Engineer: The target is the Immunity protein 40 domain-containing protein from Bacteroidales.

Target sequence: MEIEKAIKETGINRYYSLKDLYGYENDTFVFPKEEAIKIINFLREDFFPVTGLSLWILNGNDCKVGCAWWHCDEIENENPYSHLKRSCDTAIKYIEDITDDSQKDNFLWEIDFSRMKA

Starting binder: NLPKKLFVAPGGLKNGITLDFDKYSKEELIEILEIVIESMDEFVEKKFPNDKEKIKAFEELREELEDIIEELRQ

Co-folded model of the target and the binder:
């Protein structure tokens, strides 16, 4: 599943491409706090665990990587549905815990995810 | 040219920490920044060791942090 489907299905209208903001060769989309949470909720419902988060800090028409990162690996013998729920719920909590209201518009989240193993 | 504050939240730190450069000693700031860099390098190597664009972006951050450490050592 491509992130563009999640953008379309959630109806979010505020998101950015690292191709535009940083100069990546291809589109890699990053999201403010509220939009990132909507994307992660869609990923959870569509069975895509969140494996990593990276922070980008928006400054005008540019961005750079911030000092925040997070990952959520599978635990040995973990039920796949448990990893799905844990990864998505704790990703949301991480974004909520570190994004103050004053930073909600310039903290942009890059979301790494995978398809849940059956 | 030290910043006044730097927000850091490596590796799932619950609320992050705003490093107030006026409230910590130079030695404490250097120690914390070295831990942040180590955590960053581990994250990059684990999650995207072959993503040249993302590696370059994190190397730019690393250089910024190392410049801060060098300034603190002055």
């Amino acid at each position: 599943m491509e992130i563009e489907k999640a953008i379309k299905e959630t109806g979010i209208n505020r998101y950015y491409s690292l191709k535009d903001l940083y100069g990546y060769e291809n589109d890699t989309f990053v999201f403010p706090k509220e939009e990132a949470i909507k994307i992660i909720n869609f990923l959870r419902e569509d069975f895509f665990p969140v494996t990593g988060l990276s922070l980008w800090i928006l400054n005008g028409n540019d961005c750079k990587v911030g000092c925040a990162w997070w990952h959520c690996d599978e635990i040995e013998n973990e039920n796949p549905y448990s990893h799905l729920k844990r990864s998505c719920d704790t990703a949301i909590k991480y974004i909520e815990d570190i994004t103050d209201d004053s930073q909600k518009d310039n903290f942009l989240w890059e979301i790494d995810f995978s398809r849940m193993k059956a | 040219n030290l910043p006044k504050k730097l927000f850091v939240a490596p590796g799932g730190l619950k609320n992050g920490i705003t490093l107030d450069f006026d409230k910590y000693s130079k030695e404490e700031l250097i120690e914390i920044l070295e831990i942040v860099i180590e955590s960053m390098d581990e994250f990059v190597e684990k999650k995207f060791p072959n993503d040249k664009e993302k590696i370059k972006a994190f190397e730019e951050l690393r250089e910024e942090l190392e410049d801060i450490i060098e300034e603190l050592r002055q």

Analyst: All structures and outcomes here are computed predictions, plausible but untested by measurement.

Engineer: The first trial changes the binder's F to L at position 7, V to W at 8 and A to W at 57. Would binding suffer?

Analyst: Yes, predicted binding suffers greatly. Binder L7 keeps the same partners, but W8 trades target C67 for W69, and binder W57 loses target Y22. Tryptophan may be too bulky at either site, though the three mutations cannot be separated.

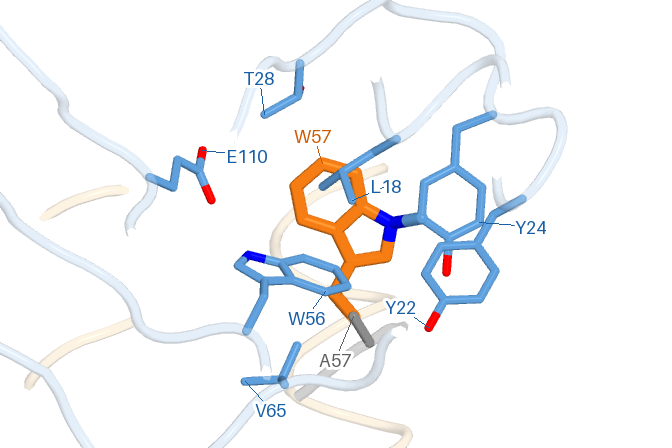
A to W at position 57 near target Y22, Y24 and W56, with the old side chain gray, the new one orange and target residues blue. Each close-up shows one of several predicted models, with close polar atoms joined by dashes; the text follows the consensus of the predictions, so the two can differ.

Engineer: Does binding get worse or better with G to P at position 16?

Analyst: Most likely neither. This loop proline rests against target I98, which glycine only grazed, to no evident benefit.

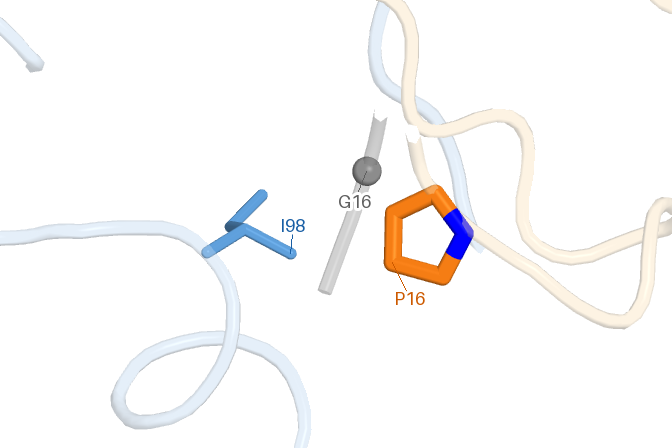
G to P at position 16, beside target I98.

Engineer: Should E to V at position 53, K to W at 56 and L to N at 61 count as a gain?

Analyst: No, a loss is predicted. All lie in the binder's second helix. V53 loses a hydrogen bond to target E25, and position 56 stays peripheral. Binder N61 exchanges packing against target V65 and C67 for a hydrogen bond to the G66 backbone, perhaps a poor trade on a nonpolar patch.

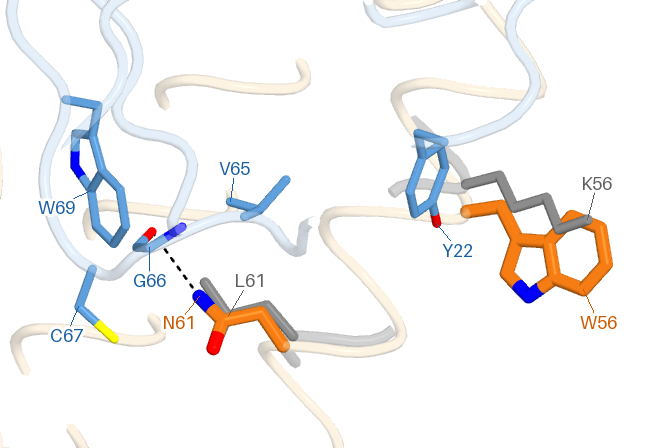
L to N at position 61 and K to W at 56, with target Y22, V65, G66 and C67.

Engineer: If L to E at position 65 were made, would binding suffer?

Analyst: Yes, it is expected to. The second-helix leucine covers target C67, which glutamate hardly reaches. This lone mutation suggests that the spot needs a hydrophobic side chain.

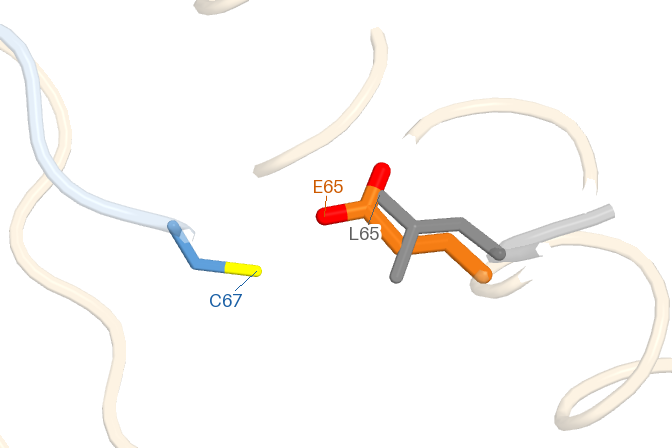
L to E at position 65, beside target C67.

Engineer: Is binding worse or better with K to R at position 14, A to L at 57 and E to L at 64?

Analyst: Worse, most likely. Binder R14 stays marginal and L57 adds contact with target V65, but binder L64 cannot keep the salt bridge to target K64. The lost charge pair or crowding at position 57 could be responsible.

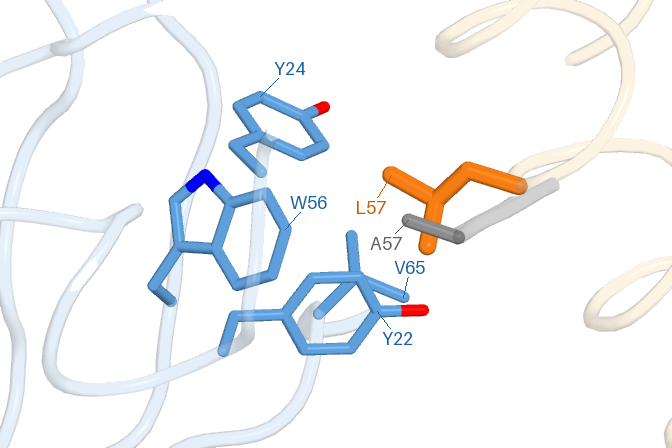
A to L at position 57, among target Y22, Y24, W56 and V65.

Engineer: Is K to R at position 46 a gain-of-binding mutation?

Analyst: No, it is modelled as neutral. Either side chain extends from the first helix to lie against target H71 and pair with D73. The starting binder remains the running best.

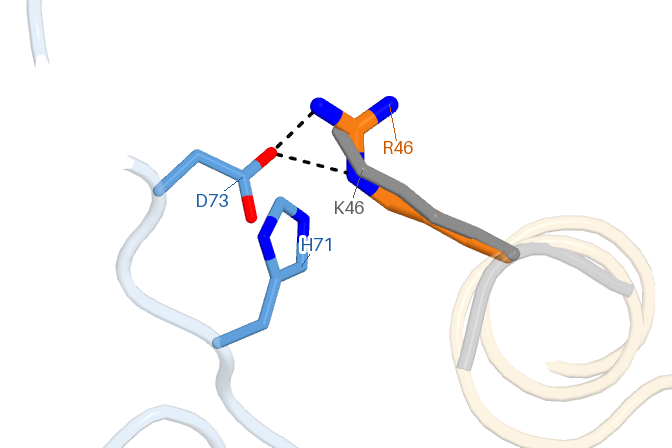
K to R at position 46, with target H71 and D73.

Engineer: Would binding suffer if that mutation came with G to P at position 11?

Analyst: No, predicted binding improves, making this the running best. Binder P11 replaces a backbone hydrogen bond to target W69 with packing, while binder R46 adds a hydrogen bond to target H71. Since arginine alone is neutral, the gain seems to involve proline, which may stiffen the loop, or the pairing.

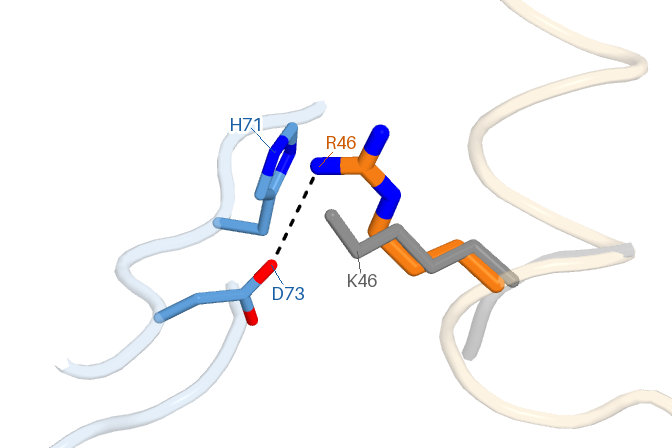
K to R at position 46 in the double mutant, with target H71 and D73.

Engineer: From there, is binding worse or better with L to W at position 61 and E to R at 64?

Analyst: Much worse, most likely. Binder R64 forfeits the salt bridge to target K64, whose charge it now shares. Binder W61 still meets target V65 and C67, but may fit awkwardly.

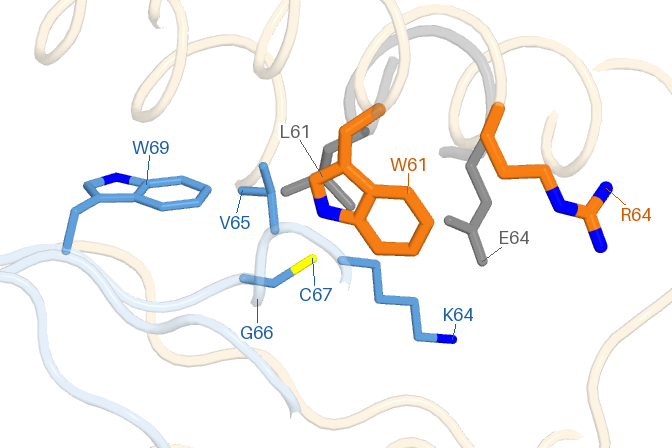
L to W at position 61 and E to R at 64, near target K64, V65 and C67.

Engineer: Do A to Q at position 9, R to M at 46 and E to F at 53 bring a gain?

Analyst: No, computed binding falls. On the binder's strand, Q9 gains a side-chain hydrogen bond to target Y94, but the neighboring prolines lose their packing against target W69. Binder M46 also drops the salt bridge to target D73, and binder F53 the hydrogen bond to target E25. These losses probably outweigh the additions.

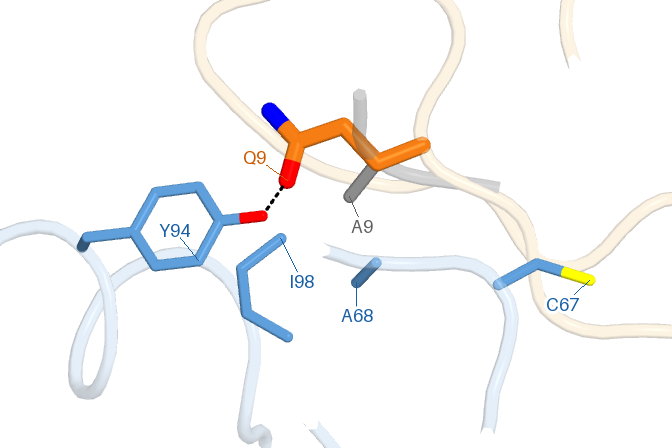
A to Q at position 9, with target C67, A68, Y94 and I98.

Engineer: Would binding suffer with K to R at position 14, K to Y at 47 and K to A at 56?

Analyst: No, it is predicted to hold steady. Binder R14 pairs with target D97 but approaches the positive K93, so the effects may cancel. Binder Y47 holds target D73 through a hydrogen bond instead of a salt bridge, and position 56 remains on the fringe.

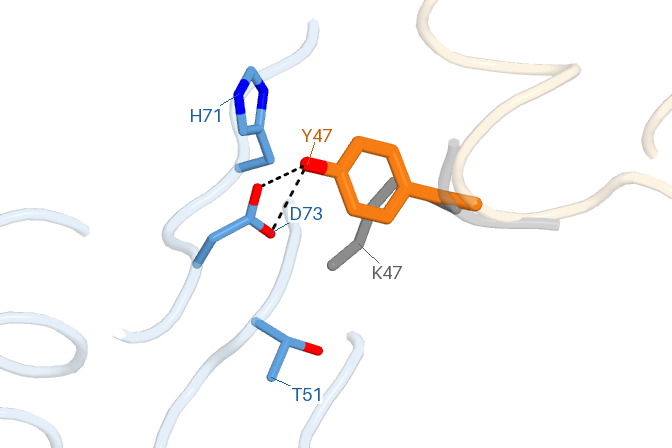
K to Y at position 47, near target T51, H71 and D73.

Engineer: Is it worse or better with P to G at position 11, K to G at 14 and N to P at 15?

Analyst: Most likely neither. Binder G11 recovers its backbone hydrogen bond to target W69, position 14 has no lasting contact, and binder P15 leans on target D97. Proline at 11 thus looks dispensable in this loop, though the running best keeps it.

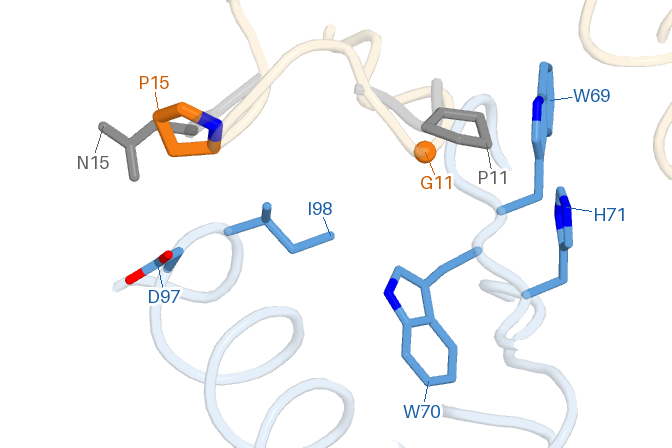
P to G at position 11 and N to P at 15, with target W69 and D97.

Engineer: Should N to D at position 15 be considered a gain?

Analyst: No, expected binding is unchanged. The aspartate sits near the like-charged target D97, but water around the loop may soften the repulsion.

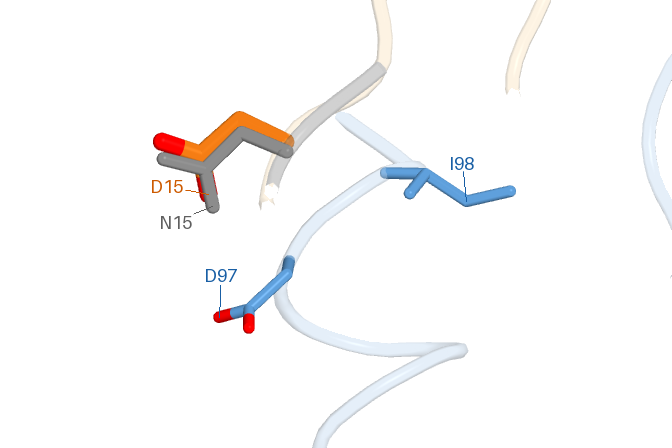
N to D at position 15, beside target D97 and I98.

Engineer: If F to E at position 7 and E to D at 60 were made, would binding suffer?

Analyst: Yes, severely, according to the prediction. Binder D60 preserves the hydrogen bond to target Y22, whereas binder E7 loses target I98 and sets a charge against F107. That mismatch with a hydrophobic patch is the likelier cause.

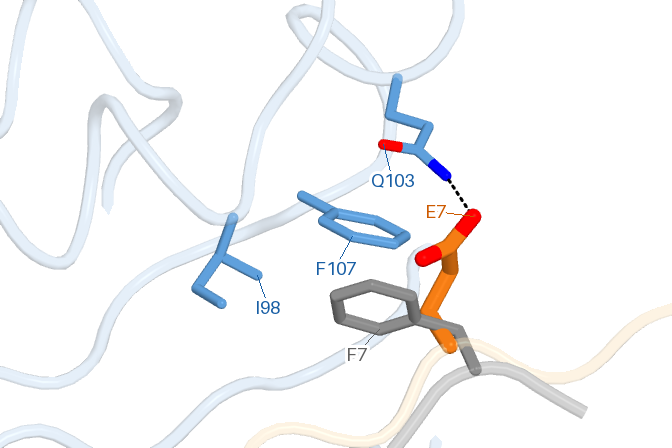
F to E at position 7, with target I98 and F107.

Engineer: Does binding get worse or better with A to Q at position 57 and L to K at 61?

Analyst: Far worse, most likely. They add hydrogen bonds to target Y24 and the V65 backbone, but packing against target I98, W69 and E110 thins elsewhere. Burying polar groups around target W56, V65 and C67 may cost more than those bonds repay.

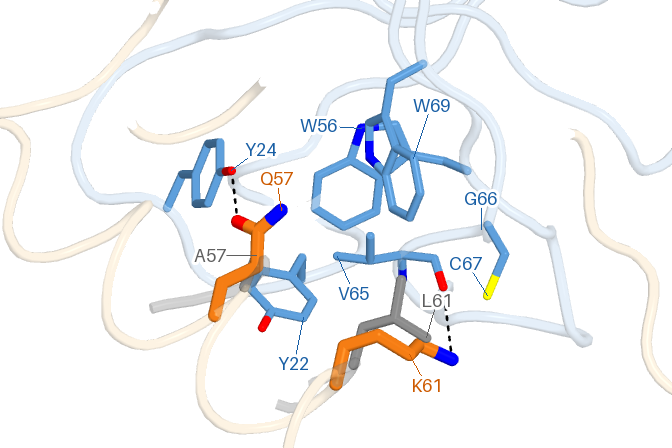
A to Q at position 57 and L to K at 61, among target Y24, W56, V65 and C67.

Engineer: Is F to W at position 7 with R to Y at 46 a gain-of-binding variant?

Analyst: No, it loses predicted binding. Binder W7 shifts from target F107 to A68, and binder positions 46 and 47 both lose their salt bridges to target D73. Either change could matter.

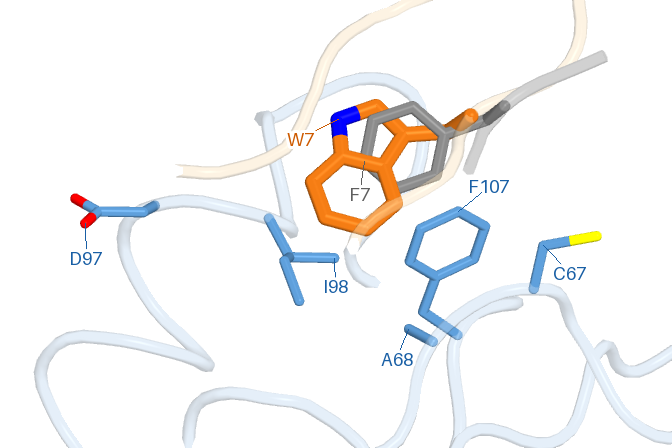
F to W at position 7, near target A68, I98 and F107.

Engineer: Would S to L at position 39, M to E at 40 and K to E at 47 hurt binding?

Analyst: No, modelled binding holds steady. In the first helix, E40 still touches target W69, but binder L39 loses the hydrogen bond to it, and binder E47 faces the like-charged target D73. The contacts do not explain this tolerance.

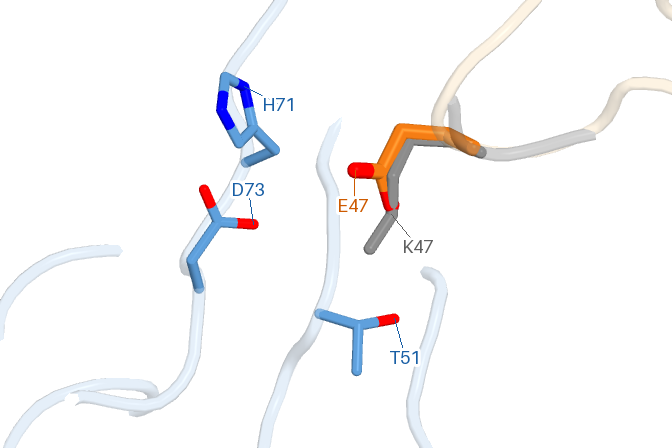
K to E at position 47, with target T51, H71 and D73.

Engineer: Is binding worse or better with K to Y at position 54?

Analyst: Worse, most likely. This second-helix lysine bridges to target E110 and D112. Tyrosine gains contacts with target S54 and W56, but these apparently cannot replace a positive charge beside two acids.

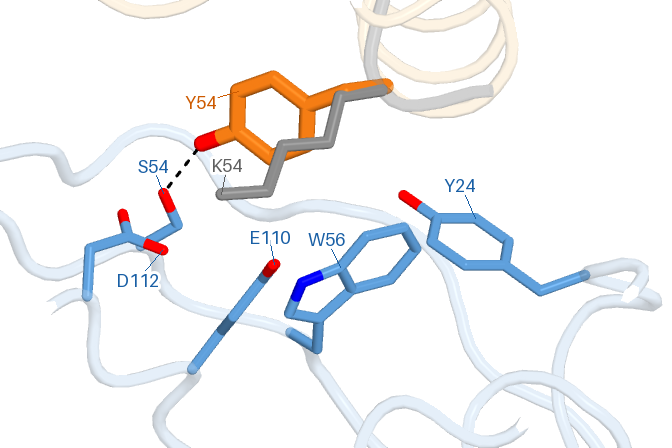
K to Y at position 54, among target S54, W56, E110 and D112.

Engineer: Should P to V at position 10 count as a gain?

Analyst: Yes, it gains predicted binding and becomes the running best. Valine still lies against target W69, which now also forms a backbone hydrogen bond with binder A9 and touches binder L61. Removing proline's constraint may let the binder's strand pair further along the target's.

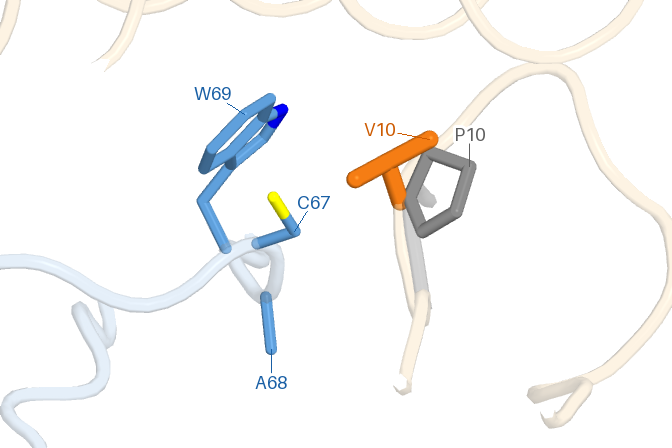
P to V at position 10, beside target C67, A68 and W69.

Engineer: Would binding suffer with F to L at position 7, M to S at 40 and E to D at 60?

Analyst: No, it is expected to improve, and all three are kept. Position 7 still meets target I98 and F107, position 40 target W69, and position 60 target Y22. With the same partners throughout, the contacts neither explain the gain nor single out a mutation.

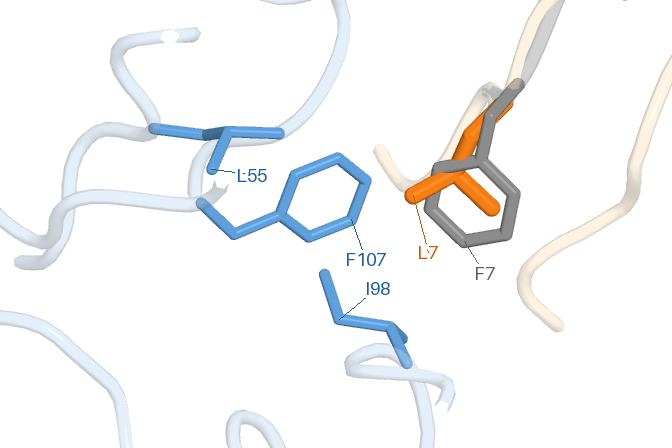
F to L at position 7, with target L55, I98 and F107.

Engineer: Which design is best overall?

Analyst: That last one, predicted to bind far better than the start. It carries L7, V10, P11, S40, R46 and D60.

Final binder: NLPKKLLVAVPGLKNGITLDFDKYSKEELIEILEIVIESSDEFVERKFPNDKEKIKAFEDLREELEDIIEELRQ

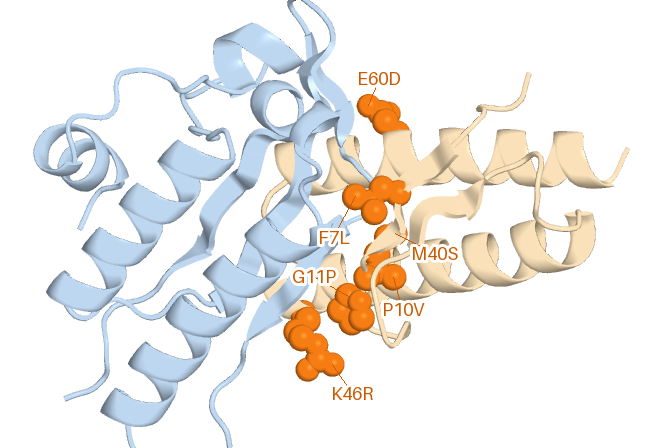
The final complex, with the target pale blue, the binder pale orange and side chains that differ from the start as orange spheres.

Engineer: What does this target want from a binder?

Analyst: The predictions favor backbone pairing from binder A9 to target C67 and W69, with V10 and the binder's first helix gathered around that tryptophan. They favor leucine or phenylalanine at binder position 7 against target I98 and F107, a small alanine at 57 against target Y22 and W56, and leucines at 61 and 65 over target C67. They also favor matched charges: binder K54 with target E110 and D112, a basic residue at 46 with target D73, and binder E64 with target K64.

They disfavor trading away the charge at binder position 54 or placing an acid at 65. Judging only from combined mutations, they also disfavor enlarging 57, putting polar residues or tryptophan at 7 or 61, and breaking the salt bridges at 46 or 64. Extra contacts seem not to compensate for lost hydrophobic fit or for losing these charge pairs.